Client: The target is a phage tail protein from Lachnospiraceae, possibly a single domain of it. The site spans helices and loops and mixes hydrophobic side chains with acidic ones.

Target sequence: MGGYYWTTKEGDMWDLIAWKVYGDESRTDLLMGAQENAIFLTTTIFLDGVKIWCPYFDAEDPDTEEELPPWRDVE

Starting minibinder, 88 residues: QAKSSKLRERISPRSLNTTIKGYIRLINRLKEKDDDKSKKIIEKLIRMVNEDADLALELMKERGEDDEELVKELEEQKKYVEEVAKSQ

Here is the predicted structure of the unmutated complex.
Amino acid sequence: MGGYYWTTKEGDMWDLIAWKVYGDESRTDLLMGAQENAIFLTTTIFLDGVKIWCPYFDAEDPDTEEELPPWRDVE
Amino acid sequence: QAKSSKLRERISPRSLNTTIKGYIRLINRLKEKDDDKSKKIIEKLIRMVNEDADLALELMKERGEDDEELVKELEEQKKYVEEVAKSQ
Repeated sequence: MGGYYWTTKEGDMWDLIAWKVYGDESRTDLLMGAQENAIFLTTTIFLDGVKIWCPYFDAEDPDTEEELPPWRDVE
Repeated sequence: QAKSSKLRERISPRSLNTTIKGYIRLINRLKEKDDDKSKKIIEKLIRMVNEDADLALELMKERGEDDEELVKELEEQKKYVEEVAKSQ
């Protein structure tokens, strides 16, 4: 399966990473199911610099930007 | 993470709930494989569901957040994975 490594920022969580990479926070299972990420399954919140394997099905240019989902920063 | 007390302030109970949903989808997928490696991963994921749900509930209490629907959903997810654990 093709893909790329994506580097976390401090404070990332699985839902935010899925949102940033795929535009869909519900795709956490695609990240969590990747063998390369198995060692991170017990991580609740990430520090800076963790390399997450992000499988993609076709795109060399993921449409994800570094933009927070609407609910993340609204208290 | 052991030294994440400052990061703890940045943890959202709603994000934990979304993460738990991901764990449960993975648990359900792995249950279909029915092999020893998948069972070990399922055990780890069940632990994470319980820990993240407990953390979400604890954070809501500490912060005075009163979201009855979220509390109910977190508790139902814990109950579900307890039943999965009994069937392993």

Consultant: Every structure and binding change here is a computational prediction rather than an observation. Each round edits the best design so far, which I call the parent sequence.

Client: What do S15Q and G22H, both in the binder's second helix, do in the first round?

Consultant: Predicted binding is weaker. Gln15 keeps serine's contacts with target Met13 and Asp15. His22 packs against target Thr28, Asp29 and Met32, which glycine only grazes, and hydrogen-bonds to Asp29. However, binder Arg25 loses its hydrogen bond to the target's Ser26 backbone, so the added bulk may disturb its neighbours.

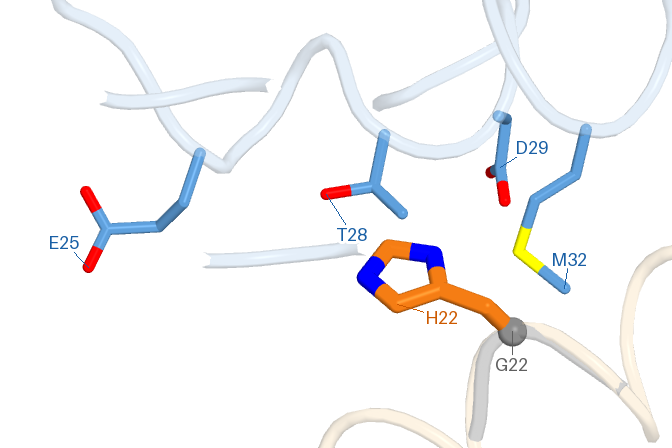
G22H by target Thr28, Asp29 and Met32, with the old binder overlaid on the new pose, the old side chain gray, the new one orange and target residues blue. These views use one predicted model apiece and draw its polar contacts as dashes; the text counts only contacts that most of the models share.

Client: What about R10Y with M48Y?

Consultant: That is a large predicted loss. In the parent sequence, Arg10 hydrogen-bonds to the backbone of target Glu10, and Met48 rests on target Thr42. The variant cannot be placed reliably, so neither tyrosine can be singled out.

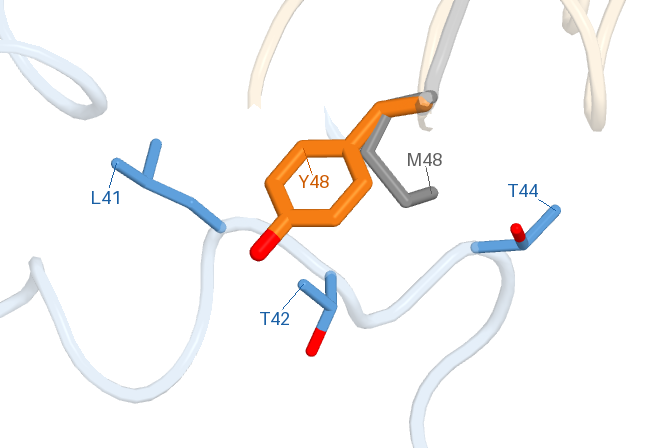
M48Y overlaid on the earlier pose, near target Leu41, Thr42 and Thr44.

Client: And I11W with K44T?

Consultant: The pair weakens predicted binding. Ile11, in a binder loop, touches both Met13 and Ile45 of the target, while tryptophan keeps only Ile45. In the binder's third helix, the shorter Thr44 gives up most of lysine's contact with target Thr42. Either could be responsible.

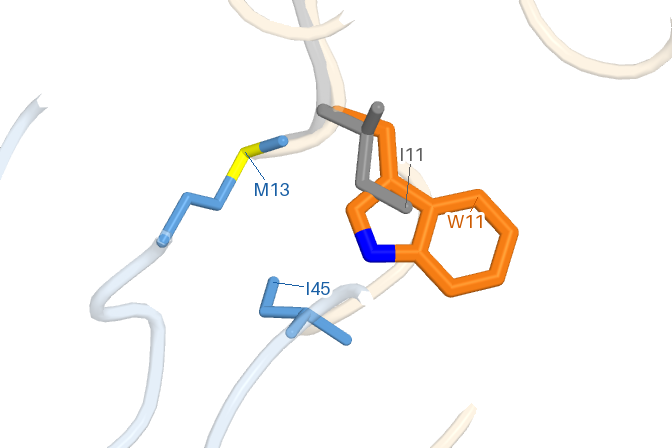
I11W beside target Met13 and Ile45, with the old binder overlaid on the new pose.

Client: How does a round with T19I and L70T go?

Consultant: It brings a predicted gain, and both edits enter the parent sequence. In the second helix, Thr19 contacts target Trp14, whereas Ile19 also reaches Met13 and Asp15. Binder Arg25 gains a salt bridge to target Asp29 too. Binder position 70 makes no steady contact either way, so the broader nonpolar packing of Ile19 is the likelier cause.

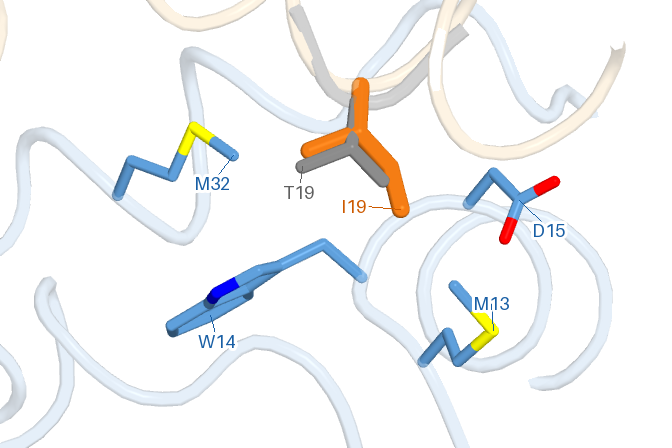
T19I among target Met13, Trp14, Asp15 and Met32.

Client: What happens with L7W, G22T and R25T?

Consultant: Predicted binding is weaker, and the pose shifts. In the first helix, Trp7 hydrogen-bonds to target Glu10 but abandons leucine's contact with target Ile45. Binder Thr22 adds packing, while Thr25 loses arginine's links to target Ser26 and Asp29. Again, filling the space at Gly22 accompanies a loss, though never as a lone edit.

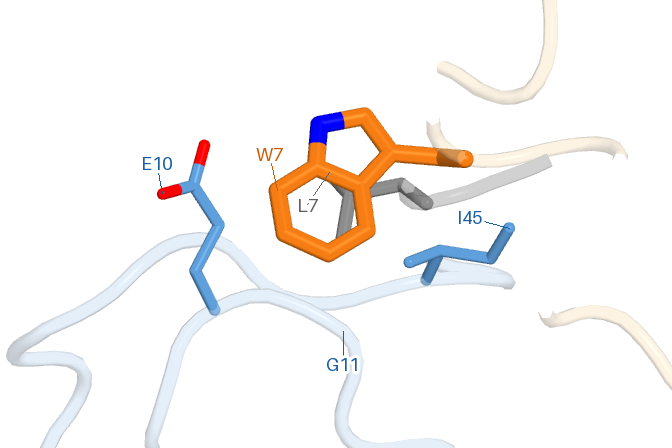
L7W near target Glu10, Gly11 and Ile45, with the old binder overlaid on the new pose.

Client: And L26P with R29I in the second helix?

Consultant: Predicted binding is much weaker. Pro26 hardly reaches target Met32 and Gly33, where leucine sits, and Ile29 cannot replace the salt bridge from binder Arg29 to target Asp29. Proline also lacks the backbone hydrogen a helix needs, which may explain why binder Leu16 and Arg25 lose contacts.

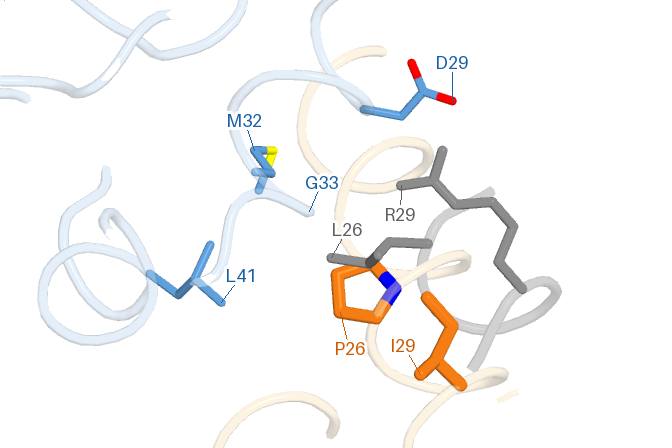
L26P and R29I facing target Asp29, Met32 and Gly33.

Client: How do T18H and R29K fare?

Consultant: They give a predicted loss. His18 lies against target Asp15 as threonine does, and Lys29 preserves the salt bridge to target Asp29, so the contacts leave this result unexplained.

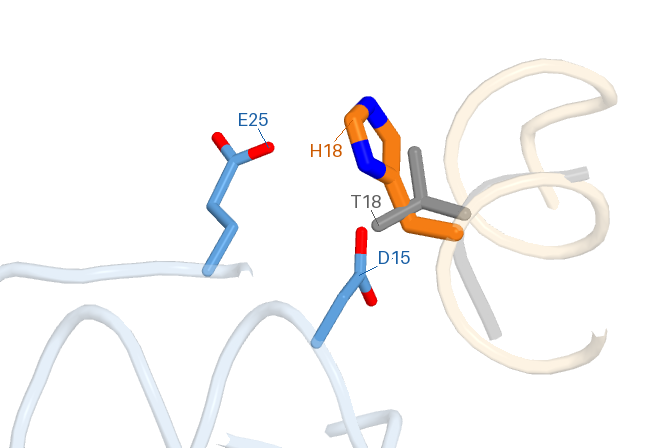
T18H beside target Asp15 and Glu25.

Client: What about T18I alone?

Consultant: Predicted binding is stronger, and the edit is carried forward. In the parent sequence Thr18 contacts target Asp15, while isoleucine spans both Asp15 and Glu25. Acidic side chains have nonpolar carbons beneath their charged tips, and isoleucine probably covers these better.

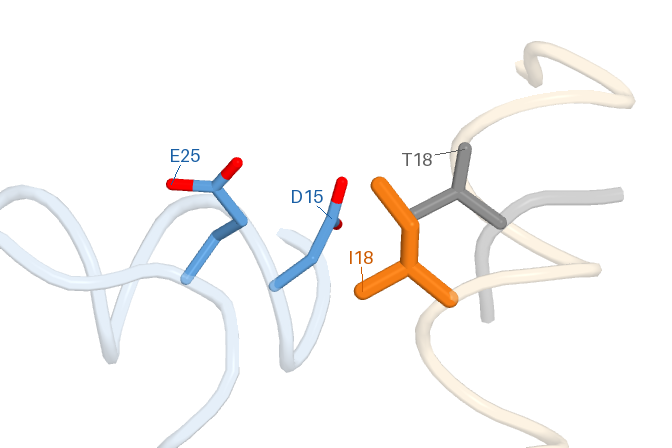
T18I with target Asp15 and Glu25.

Client: What comes of I20V and D52N?

Consultant: Predicted binding is essentially unchanged, so the parent sequence stays. Binder position 20 has no steady target contact with either residue. In the third helix, Asn52 loses aspartate's hydrogen bond to target Thr44, which suggests that this bond contributes little.

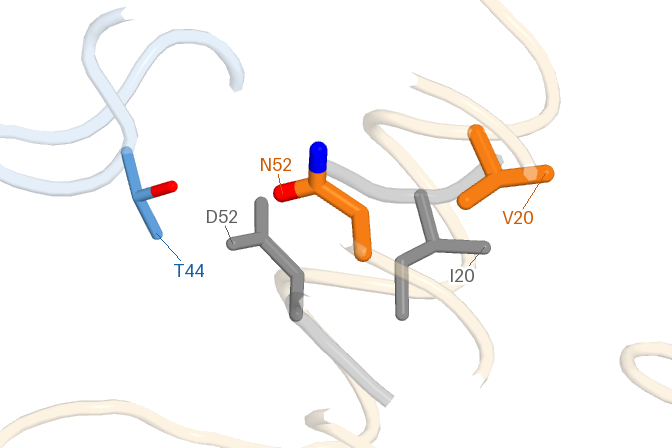
D52N and I20V, shown with target Thr44.

Client: And Y23W in the second helix?

Consultant: This single edit causes a large predicted loss. Binder Tyr23 leans on target Met32 and hydrogen-bonds to the target's Leu41 backbone. Tryptophan keeps only the Met32 contact. The missing hydroxyl may matter, or the larger ring may fit poorly.

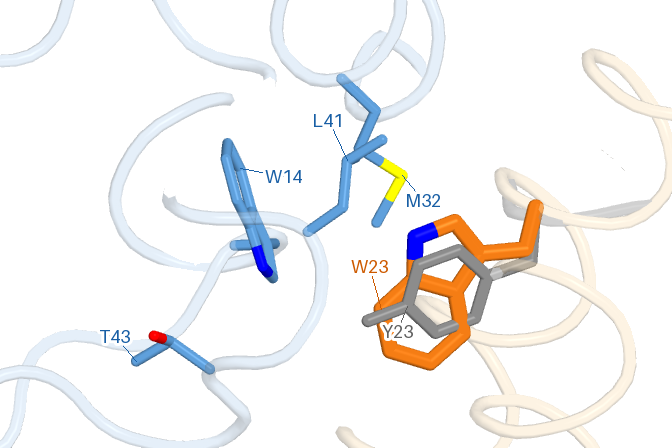
Y23W among target Trp14, Met32, Leu41 and Thr43.

Client: What does the round with R10K and P13V show?

Consultant: There is no clear predicted change, and neither edit is kept. Lys10 trades arginine's backbone hydrogen bond with target Glu10 for a salt bridge to the same residue. Binder position 13 stays clear of the target, while binder Arg14 gains a salt bridge to target Glu25. Exposed charge pairs compete with water, perhaps limiting their value.

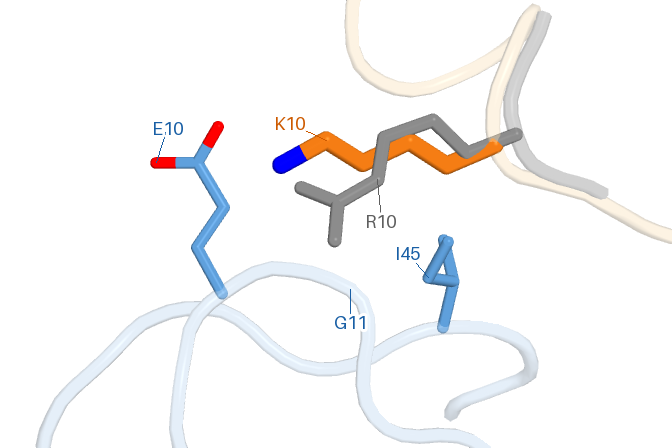
R10K near target Glu10, Gly11 and Ile45.

Client: How about L45N in the third helix?

Consultant: The result is a predicted loss. Binder Leu45 meets target Leu41, a hydrophobic pairing that polar asparagine all but loses. Farther off, the salt bridge from binder Arg25 to target Asp29 also disappears and may add to the cost.

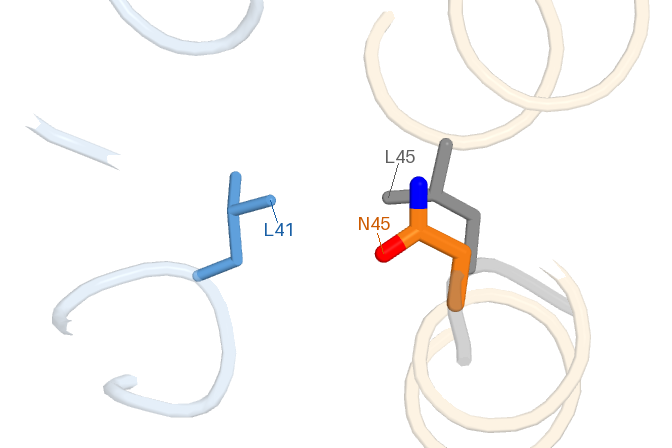
L45N opposite target Leu41.

Client: What do R10M and L26Y do?

Consultant: They strengthen predicted binding, and both join the parent sequence. Met10 lies along target Glu10 and Gly11, replacing arginine's hydrogen bond with packing. Tyr26 covers target Met32 and Gly33 as leucine does, but with a broad ring, and binder Leu7 picks up target Leu41's fellow hydrophobic residue Leu47. Closer packing is a plausible reason, though the two edits cannot be separated.

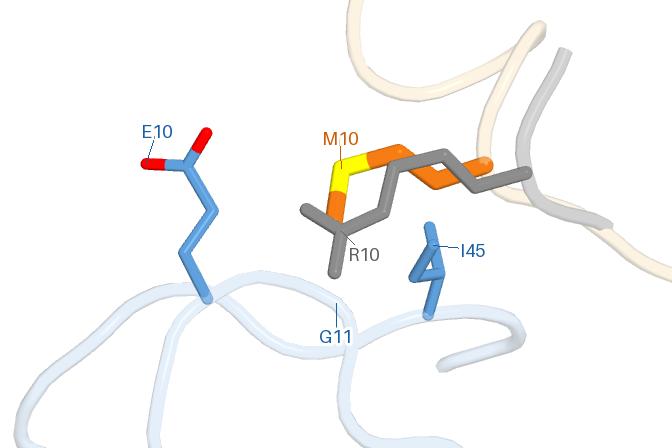
R10M beside target Glu10, Gly11 and Ile45.

Client: And L16G with I18K?

Consultant: Predicted binding is far weaker, with no trustworthy pose to inspect. In the parent sequence, Leu16 touches target Met13, and Ile18 touches target Asp15 and Glu25. Glycine removes a hydrophobic side chain and may loosen the helix. Any attraction between lysine and those acids seems not to compensate.

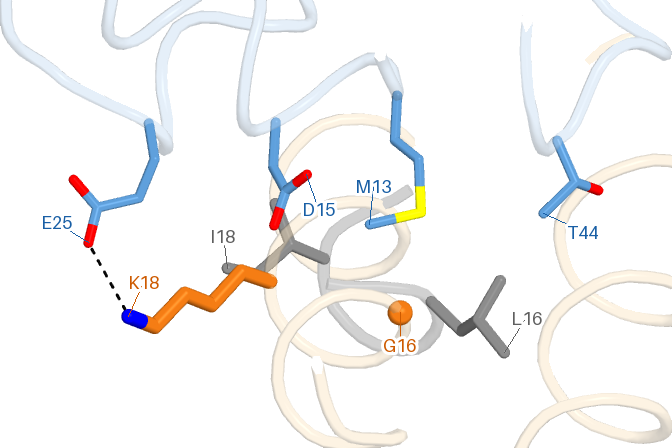
I18K and L16G with target Met13, Asp15 and Glu25.

Client: What follows from S15E and L45M?

Consultant: A large predicted loss follows. Binder Ser15 hydrogen-bonds to target Asp15, whereas glutamate puts a negative charge beside it. That repulsion probably outweighs a new salt bridge to target Arg72. Binder Met45 engages target Leu41, which leucine now only brushes, but binder Arg25 loses its salt bridge to target Asp29.

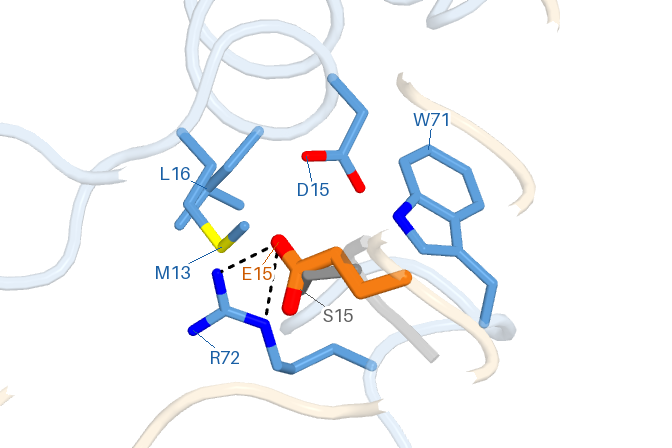
S15E near target Met13, Asp15 and Arg72.

Client: How does R25E with L55M turn out?

Consultant: Predicted binding falls sharply. Binder Arg25 bonds to the target's Ser26 backbone and pairs with its Asp29. Glutamate loses both links and sets acid against acid. Met55 gives up only leucine's marginal contact with target Thr44, so charge reversal is the likelier cause.

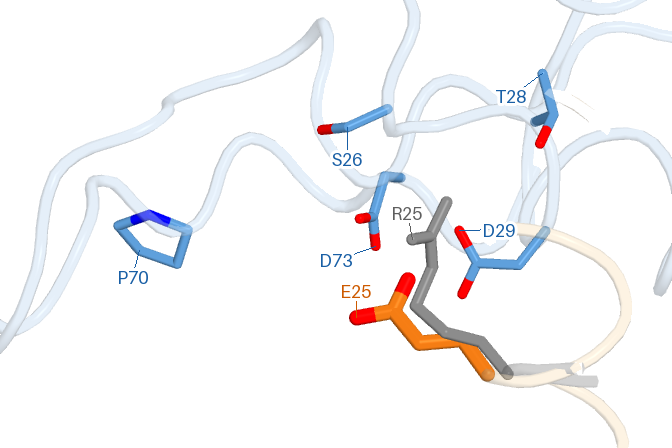
R25E facing target Ser26, Thr28 and Asp29.

Client: What about D52K and Y80W?

Consultant: Together they give a predicted loss. Lys52 still hydrogen-bonds to target Thr44, and adds packing there and a bond to the target's Thr42 backbone, while binder Lys44 loses its contact with Thr42. Binder position 80 stays off the interface. With contacts mostly gained, the loss has no clear explanation.

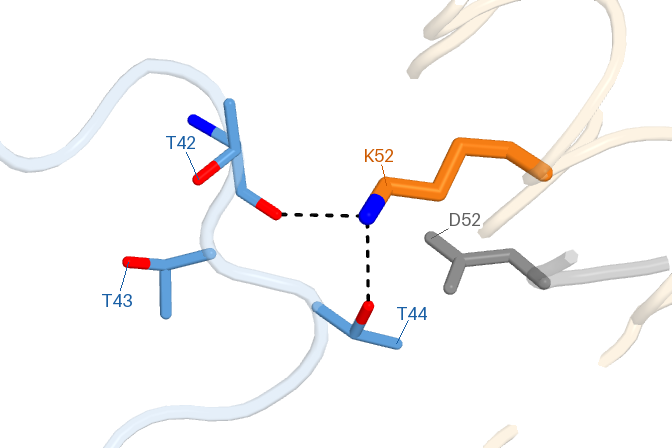
D52K beside target Thr42, Thr43 and Thr44.

Client: And a round with K44I, K61R and E65I?

Consultant: Predicted binding is stronger, and all three are kept. The contacts do not show why. Ile44 only skims target Leu41 and Thr42, where lysine rests on Thr42, and binder positions 61 and 65 make no steady contact before or after. Binder Tyr23 even loses its bond to the target's Leu41 backbone, so that bond alone may not explain the Y23W result.

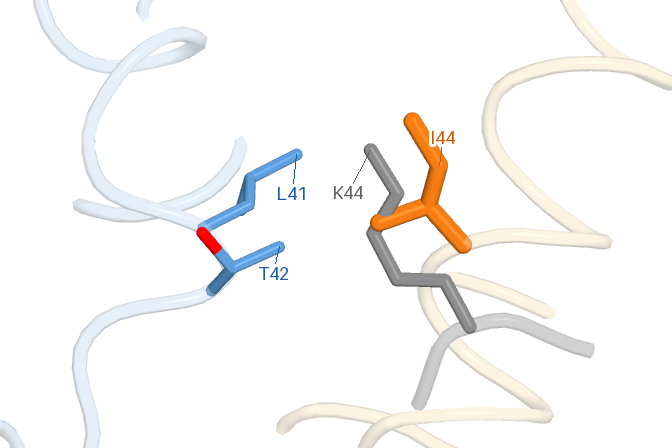
K44I near target Leu41 and Thr42.

Client: Which design is best overall?

Consultant: This last one, carrying R10M, T18I, T19I, L26Y, K44I, K61R, E65I and L70T. It shows a large predicted gain over the start, and its interface is modelled with confidence.

Final sequence: QAKSSKLREMISPRSLNIIIKGYIRYINRLKEKDDDKSKKIIEILIRMVNEDADLALELMRERGIDDEETVKELEEQKKYVEEVAKSQ

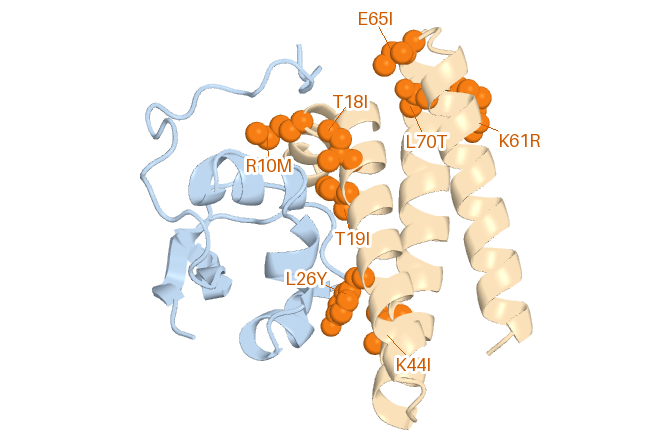
The whole final complex, with the target pale blue, the binder pale orange and side chains that differ from the start as orange spheres.

Client: So what does this target want from a binder?

Consultant: The predictions favor an interface carried by the binder's second helix, with hydrophobic packing and a few well-placed polar groups. Binder Leu16, Ile18 and Ile19 cover the target patch formed by Met13, Trp14, Asp15 and Glu25, and binder Tyr23 and Tyr26 lie on target Met32. A small, neutral Ser15 bonds to target Asp15, while binder Arg25 and Arg29 pair with target Asp29. At the edges, the binder's nonpolar Leu7, Met10, Ile11 and Met48 meet the target's loops.

They disfavor acids at binder positions 15 and 25, tryptophan at 23 and polar asparagine at 45. On the less direct evidence of combined edits, they also favor keeping Gly22 small and avoiding new prolines or glycines in the second helix.